# Reshaping a helical minibinder against a DUF943 protein

The surface this binder covers is a stretch of β-strands bordered by loops. The strands offer aromatic and aliphatic side chains for a helix to lie against, while the loops carry many acidic groups and a few lysines. It belongs to a DUF943 domain-containing protein from Enterobacterales, and the binder is a helical miniprotein of 85 residues.

Target sequence: MNNRLIVSIIAVASCGYLLWQYFTPAEIVAVHDEDTILVRNFPYFKNRQIAWWENNKDMIQREYGIPHKIEDNYYTVIIMDFGKGYRIDRGTDEDSDLLCFDKIPAEARCIEKKPRLWIMSSQNTGLFYR

Starting binder: SLQELIEELEELLRNAKKAQTREERRENRKAIDYVLYEIAPYLNDEQEEKLMELDGELKIPSKSSSKRGREEEIELIKEMLQIAR

Each variant is built on the best design so far, called the reference, and compared with it. All replacements are in the binder. Every structure and outcome here is a computational prediction, untested at the bench.

## 1. Helix 2 and the middle of helix 3

Asp33→Thr/Glu38→Lys/Met52→Ala ranks far worse than the starting design, and the binder can no longer be placed reliably. In the reference, Met52 reaches from helix 3 into the target's Tyr74, Met120, Ser121, Ser122 and Phe128, whereas the two helix 2 residues contribute little contact. Alanine would leave that largely hydrophobic site unfilled, which makes it the likeliest cause, though it is not tested alone.

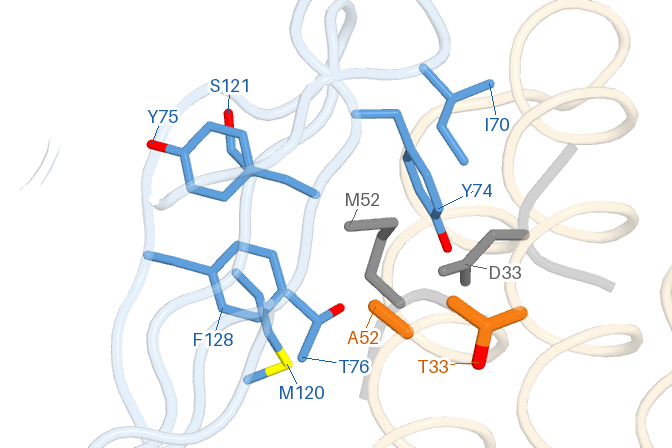
Met52→Ala and Asp33→Thr near the target's Ile70, Tyr74, Met120 and Phe128, with old side chains gray, new ones orange and target residues blue. These views use one predicted model apiece and draw its polar contacts as dashes; the text goes by what most predictions agree on, which may be fewer bonds.

## 2. Along helix 3 and the next loop

Glu48→Asp/Gly56→Leu/Lys59→Ile/Ser65→Ala is also predicted to bind far worse, with no dependable binding arrangement. Isoleucine cannot keep Lys59's salt bridge to the target's Asp35. Leucine also adds bulk where Gly56 lies close to the target's Thr76 and Trp118, so lost charge pairing and crowding are both plausible.

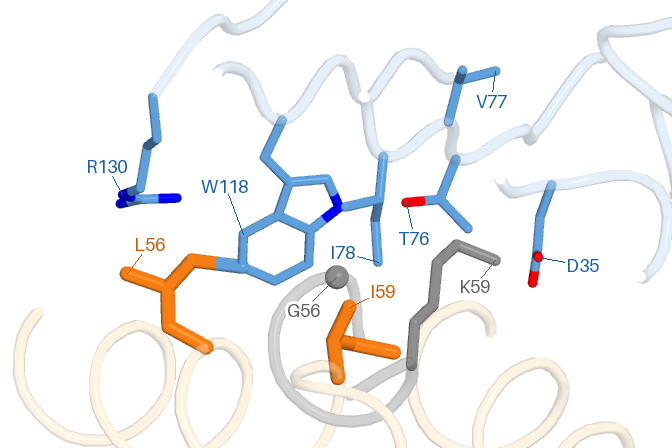
Lys59→Ile and Gly56→Leu beside the target's Asp35, Thr76, Ile78 and Trp118.

## 3. A tyrosine and two glutamates

Tyr34→His/Glu48→Thr/Glu49→Arg ranks better and becomes the reference. Early in helix 3, Thr48 keeps a hydrogen bond to the target's Asn124 but drops the one to Ser122, and Arg49 lies against the target's Thr125 and Phe128 as glutamate did. His34 gives up contact with the target's Ile70. These contacts do not explain the gain, though shedding negative charge may suit such an acidic partner.

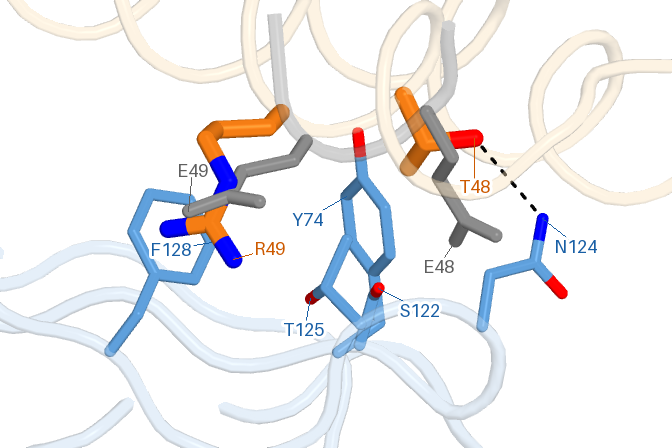
Glu48→Thr and Glu49→Arg with the target's Ser122, Asn124, Thr125 and Phe128.

## 4. A charge reversal and two rings

Arg22→Glu/Leu36→Phe/Glu53→Tyr ranks worse and is set aside. Both rings add contact, Phe36 with the target's Tyr74 and Tyr53 with its Phe128. However, Arg22 in helix 2 had formed a salt bridge with the target's Asp102, and glutamate puts two negative charges together there. That repulsion may outweigh the added packing.

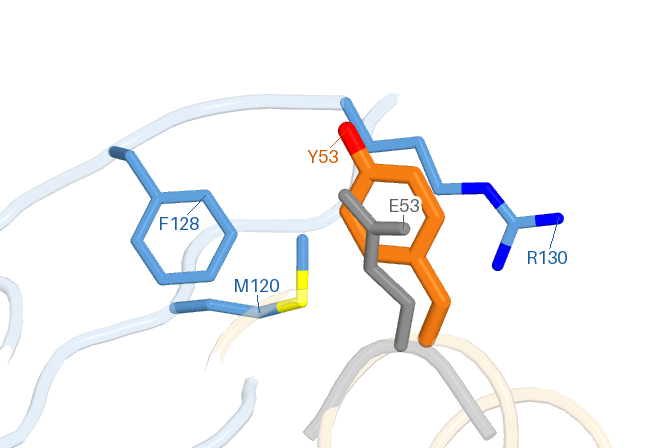
Glu53→Tyr among the target's Met120, Phe128 and Arg130.

## 5. Position 37 and the approach to helix 4

Predicted binding worsens with Tyr37→Ile/Ser62→Tyr/Ser64→Val/Arg68→Thr. Ile37 in helix 2 still meets the target's Ile70 and Tyr74 but cannot hydrogen bond to its Glu71. The bonds from Ser62 to the target's Lys113 and from Arg68 to its Ser96 also disappear. New hydrogen bonds form elsewhere, apparently without making up the difference.

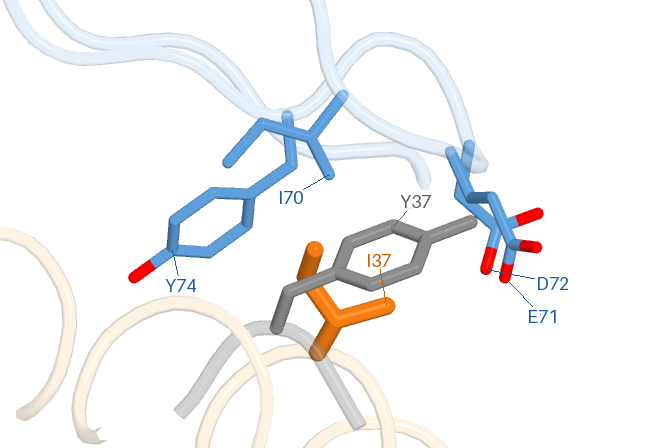
Tyr37→Ile next to the target's Ile70, Glu71, Asp72 and Tyr74.

## 6. Four hydrophobic side chains

Leu36→Met/Asp45→Leu/Gly56→Phe/Ser62→Trp ranks far worse, and the binder's placement becomes uncertain. Gly56 faces the target's Thr76, Ile78 and Trp118, where a phenyl ring may prop helix 3 away from the strands. Losing Ser62's hydrogen bond to the target's Lys113 could also contribute.

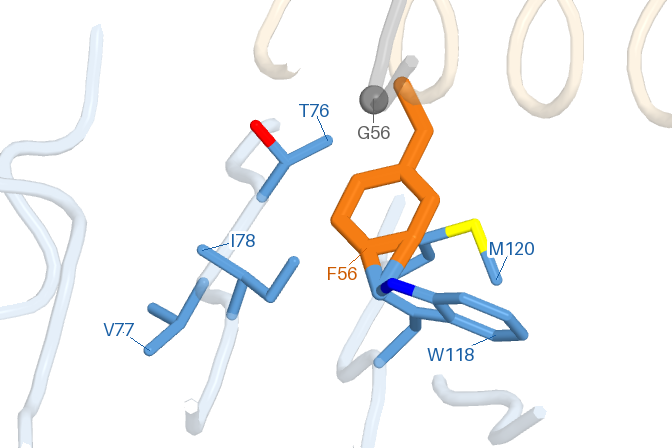
Gly56→Phe opposite the target's Thr76, Ile78, Trp118 and Met120.

## 7. A hydroxyl at position 40

Ala40→Ser ranks about the same, so the reference stays. This helix 2 residue hydrogen bonds to the target's Asn124 through its backbone, which either amino acid can supply.

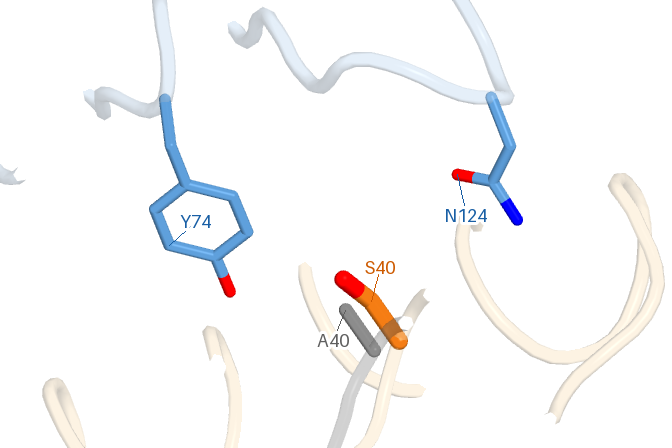
Ala40→Ser near the target's Tyr74 and Asn124.

## 8. Replacements in three helices

With Tyr37→Phe/Thr48→Gly/Gly56→Val/Glu72→Tyr, the design is predicted to bind far worse. Phe37 and Gly48 lack the hydroxyls that bonded to the target's Glu71 and Asn124, respectively. Val56 presses against the target's Thr76, Trp118 and Met120, while the binder's Glu53 loses that same methionine. Every larger residue tried at position 56 accompanies a steep fall, suggesting that space is tight, although none comes alone.

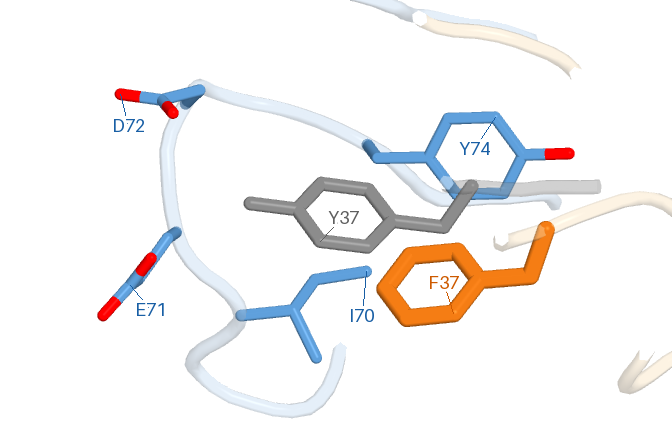
Tyr37→Phe alongside the target's Ile70, Glu71, Asp72 and Tyr74.

## 9. Positions 37, 43 and 62

Tyr37→Asn/Leu43→Met/Ser62→Lys ranks far worse than the reference. Asn37 hydrogen bonds to the target's Tyr74 but no longer reaches its Ile70 or Glu71, while Met43 preserves a backbone bond to its Asn124. Lys62 forfeits serine's bond to the target's Lys113. Farther away, the binder's Arg22 switches from the target's Asp102 to Asp89, so the penalty may be spread across the interface.

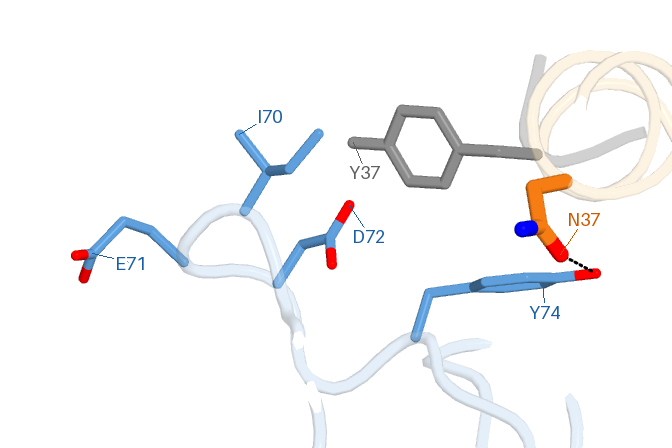
Tyr37→Asn with the target's Ile70, Glu71, Asp72 and Tyr74.

## 10. Helix 2 and both ends of helix 3

Tyr37→Ala/Glu38→Arg/Asp45→Pro/Lys63→Gly is predicted to bind better, and all four replacements carry forward. Ala37 retains contact with the target's Ile70 and Tyr74, and the binder's His34 and Ala40 now join in, so a small side chain may let helix 2 settle closer. Arg38 meets the target's Glu71, a more suitable neighbor for arginine than for glutamate.

At the start of helix 3, where proline is usually well tolerated, Pro45 rests against the target's Asn124. At the other end, Gly63 gives up a salt bridge to the target's Asp89 but forms backbone hydrogen bonds with its Ser96 as well as Leu98. Any of these could contribute.

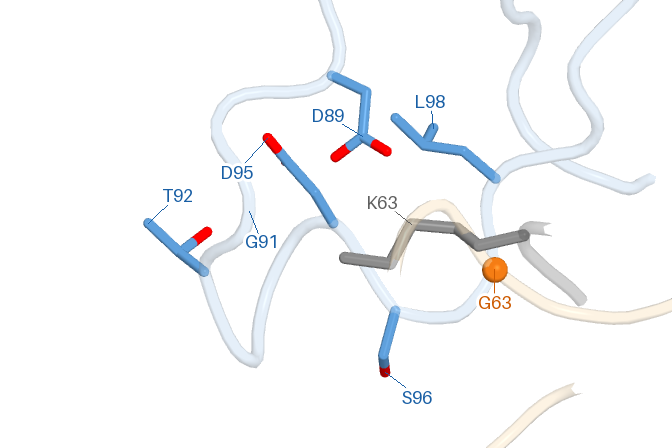
Lys63→Gly by the target loop containing Asp89, Ser96 and Leu98.

## 11. The loop between helices 2 and 3

Asn44→Thr leaves the ranking essentially unchanged and is not kept. Both side chains only graze the target's Asn124, so there seems to be little to gain or lose.

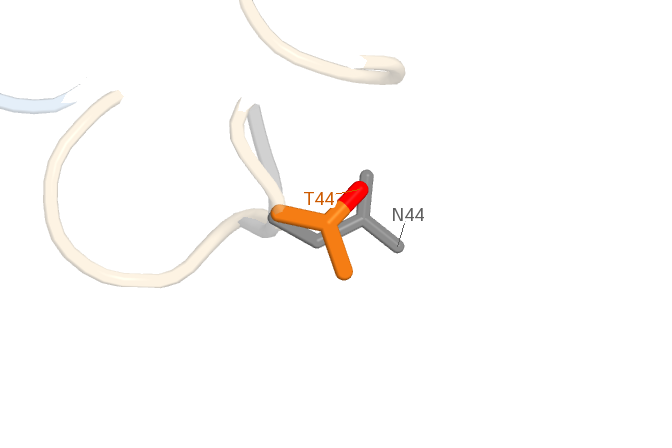
Asn44→Thr, with no target residue near enough to be drawn.

## 12. Positions 33, 37 and 82

Asp33→Ser/Ala37→Tyr/Gln82→Glu ranks worse, and the binder docks differently. Tyr37 now sits among the target's Ile78, Met80, Leu99, Lys113 and Pro115, a patch normally served by the binder's Ile60. Ser33 bonds to the target's Lys113, and Glu82 stays out of the interface. With the whole pose altered, this says little about tyrosine at its original site.

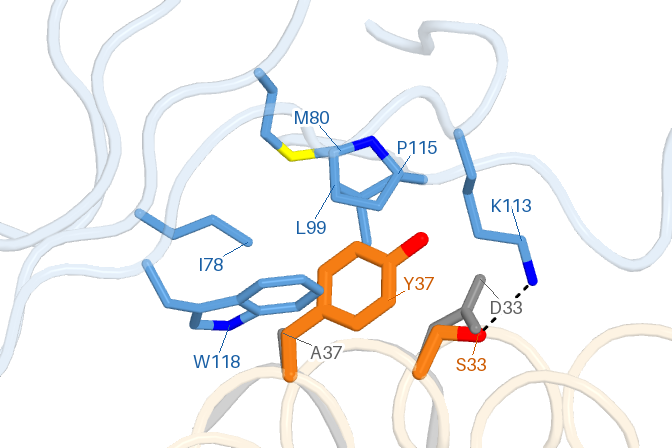
Ala37→Tyr and Asp33→Ser near the target's Ile78, Met80, Lys113 and Trp118, with the old binder overlaid on the new pose.

## 13. Two small residues in helix 2

Leu36→Ala/Ala40→Ser ranks better and is the new reference. The contacts offer no clear reason: both positions keep their relationship with the target's Tyr74, the backbone bond to its Asn124 persists, and some contacts elsewhere vanish. Ser40 alone was neutral in variant 7, which points toward Ala36 or the combination, although the reference has changed since then.

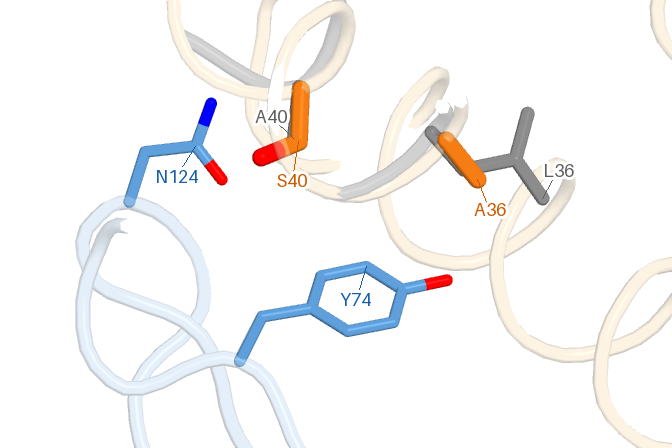
Ala40→Ser and Leu36→Ala beside the target's Tyr74 and Asn124.

## 14. Two tyrosines in, two prolines out

Ala37→Tyr/Pro45→Leu/Arg49→Tyr/Pro61→Ile comes out about level with the reference, which is retained. Tyr37 hydrogen bonds to the target's Glu71 and Asp72, but the binder's Arg38 loses its contact with that glutamate. Tyr49 covers the target's Thr125 and Phe128 much as arginine did. Gains and losses may simply cancel.

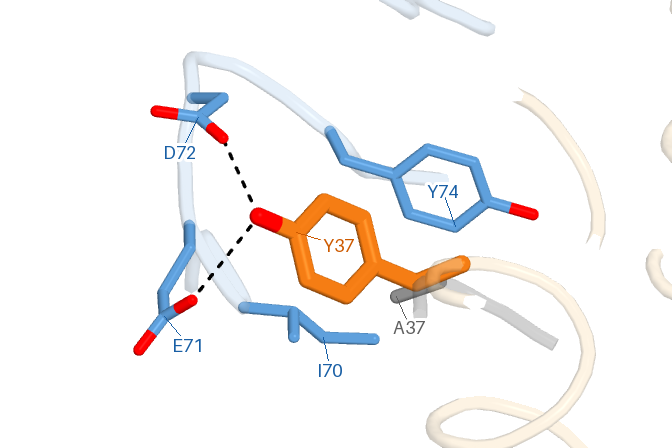
Ala37→Tyr against the target's Ile70, Glu71, Asp72 and Tyr74.

## 15. Late in helices 2 and 3

Arg38→Val/Pro41→Glu/Lys59→Gln/Ile60→Asn is predicted to bind far worse. Gln59 loses the salt bridge to the target's Asp35. Ile60 had nestled among the target's Ile78, Leu99, Lys113, Pro115 and Trp118, and polar asparagine abandons much of that packing despite finding a hydrogen bond to the target's Thr36. Meanwhile, the target's Glu71 loses Arg38 as a neighbor and gains the like-charged Glu41. Each change is a plausible cost.

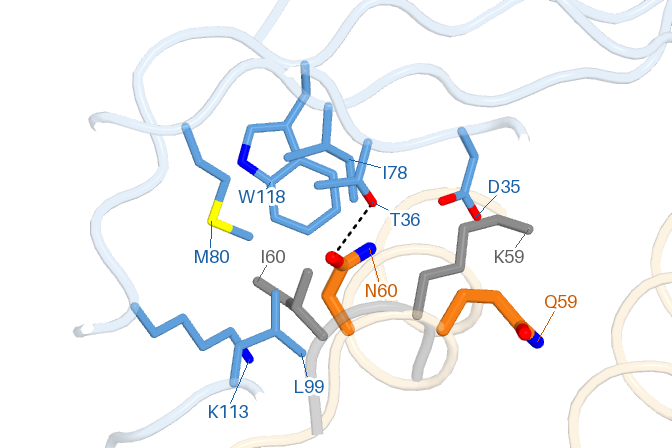
Ile60→Asn and Lys59→Gln with the target's Asp35, Thr36, Ile78, Met80 and Trp118.

## 16. Positions 22, 36, 38 and 57

Arg22→Tyr/Ala36→Thr/Arg38→Leu/Glu57→Phe ranks worse. Tyr22 still touches the target's Asp102 but cannot maintain the salt bridge to its Asp89. The other replaced positions keep their partners, while the binder's Asp55 loses a hydrogen bond to the target's Tyr74. Removing arginines from beside acidic loops is a reasonable suspect.

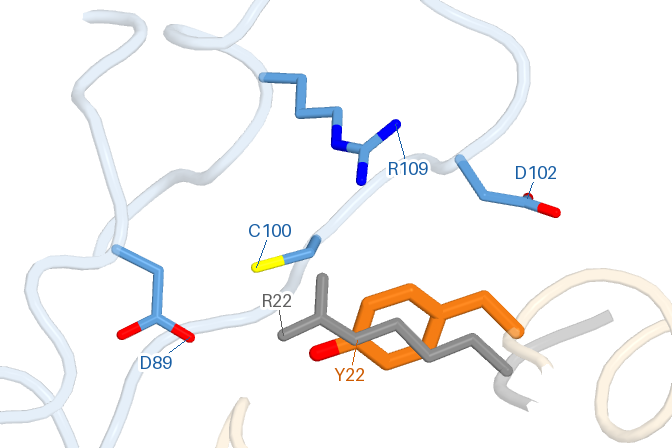
Arg22→Tyr near the target's Asp89, Cys100, Asp102 and Arg109.

## 17. A glutamate at position 61

Pro61→Glu ranks better and is kept. Proline had only brushed the target's Leu98, Leu99 and Lys113, whereas glutamate forms a salt bridge with that lysine, despite lying near the target's Asp97. Removing proline may also relax the end of helix 3, and the binder's Arg26 and Arg29 gain salt bridges to the target's Asp33. The gain belongs to this single replacement, though it may act through several of these routes.

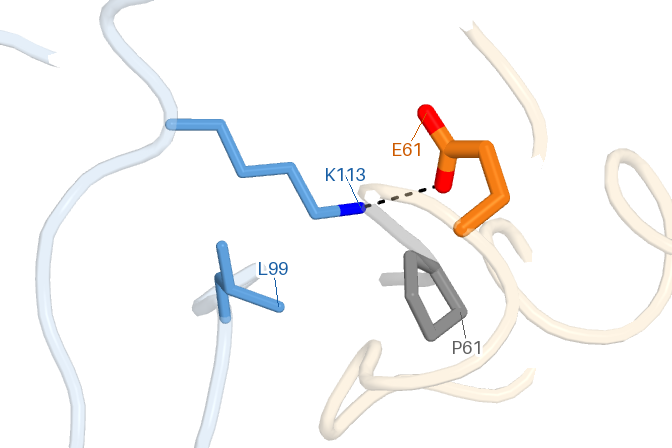
Pro61→Glu next to the target's Leu99 and Lys113.

## The resulting design

Variant 17 is the best overall and ranks far better than the start, with a confidently predicted interface. It accumulates the replacements from variants 3, 10, 13 and 17.

Final binder: SLQELIEELEELLRNAKKAQTREERRENRKAIDHVAARISPYLNPEQTRKLMELDGELKIESGSSSKRGREEEIELIKEMLQIAR

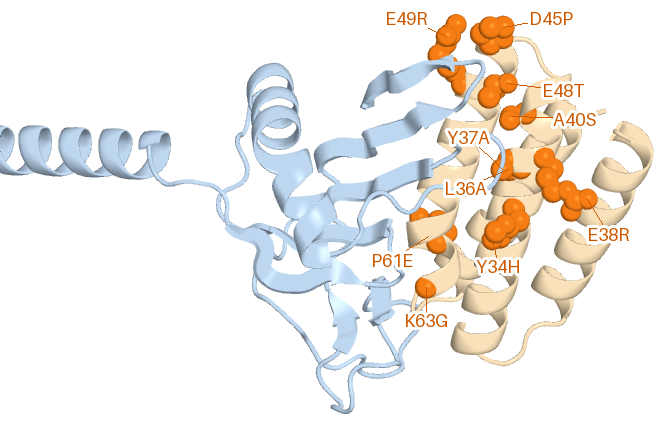
The final complex, with the target pale blue, the binder pale orange and side chains that differ from the start shown as orange spheres.

## What this target wants from a binder

The predictions favor hydrophobic anchors on helix 3: Met52 against the target's Tyr74, Met120 and Phe128, and Ile60 against its Ile78, Met80, Pro115 and Trp118. Between them, glycine appears to suit position 56. Along the edge, the favored designs have small residues at binder positions 36 and 37, and reach the target's Asn124 through Thr48 and nearby backbone groups.

Around that core, the predictions favor complementary charge: Arg22 for the target's Asp89 and Asp102, Lys59 for its Asp35, Arg26 and Arg29 for its Asp33, and Glu61 for its Lys113. Only Glu61 is supported by an isolated replacement, so the rest are inferences from contacts and grouped changes. On that evidence, the changes to avoid are shrinking an anchor or making it polar, adding bulk at position 56, and removing the positive charge at position 22 or 59.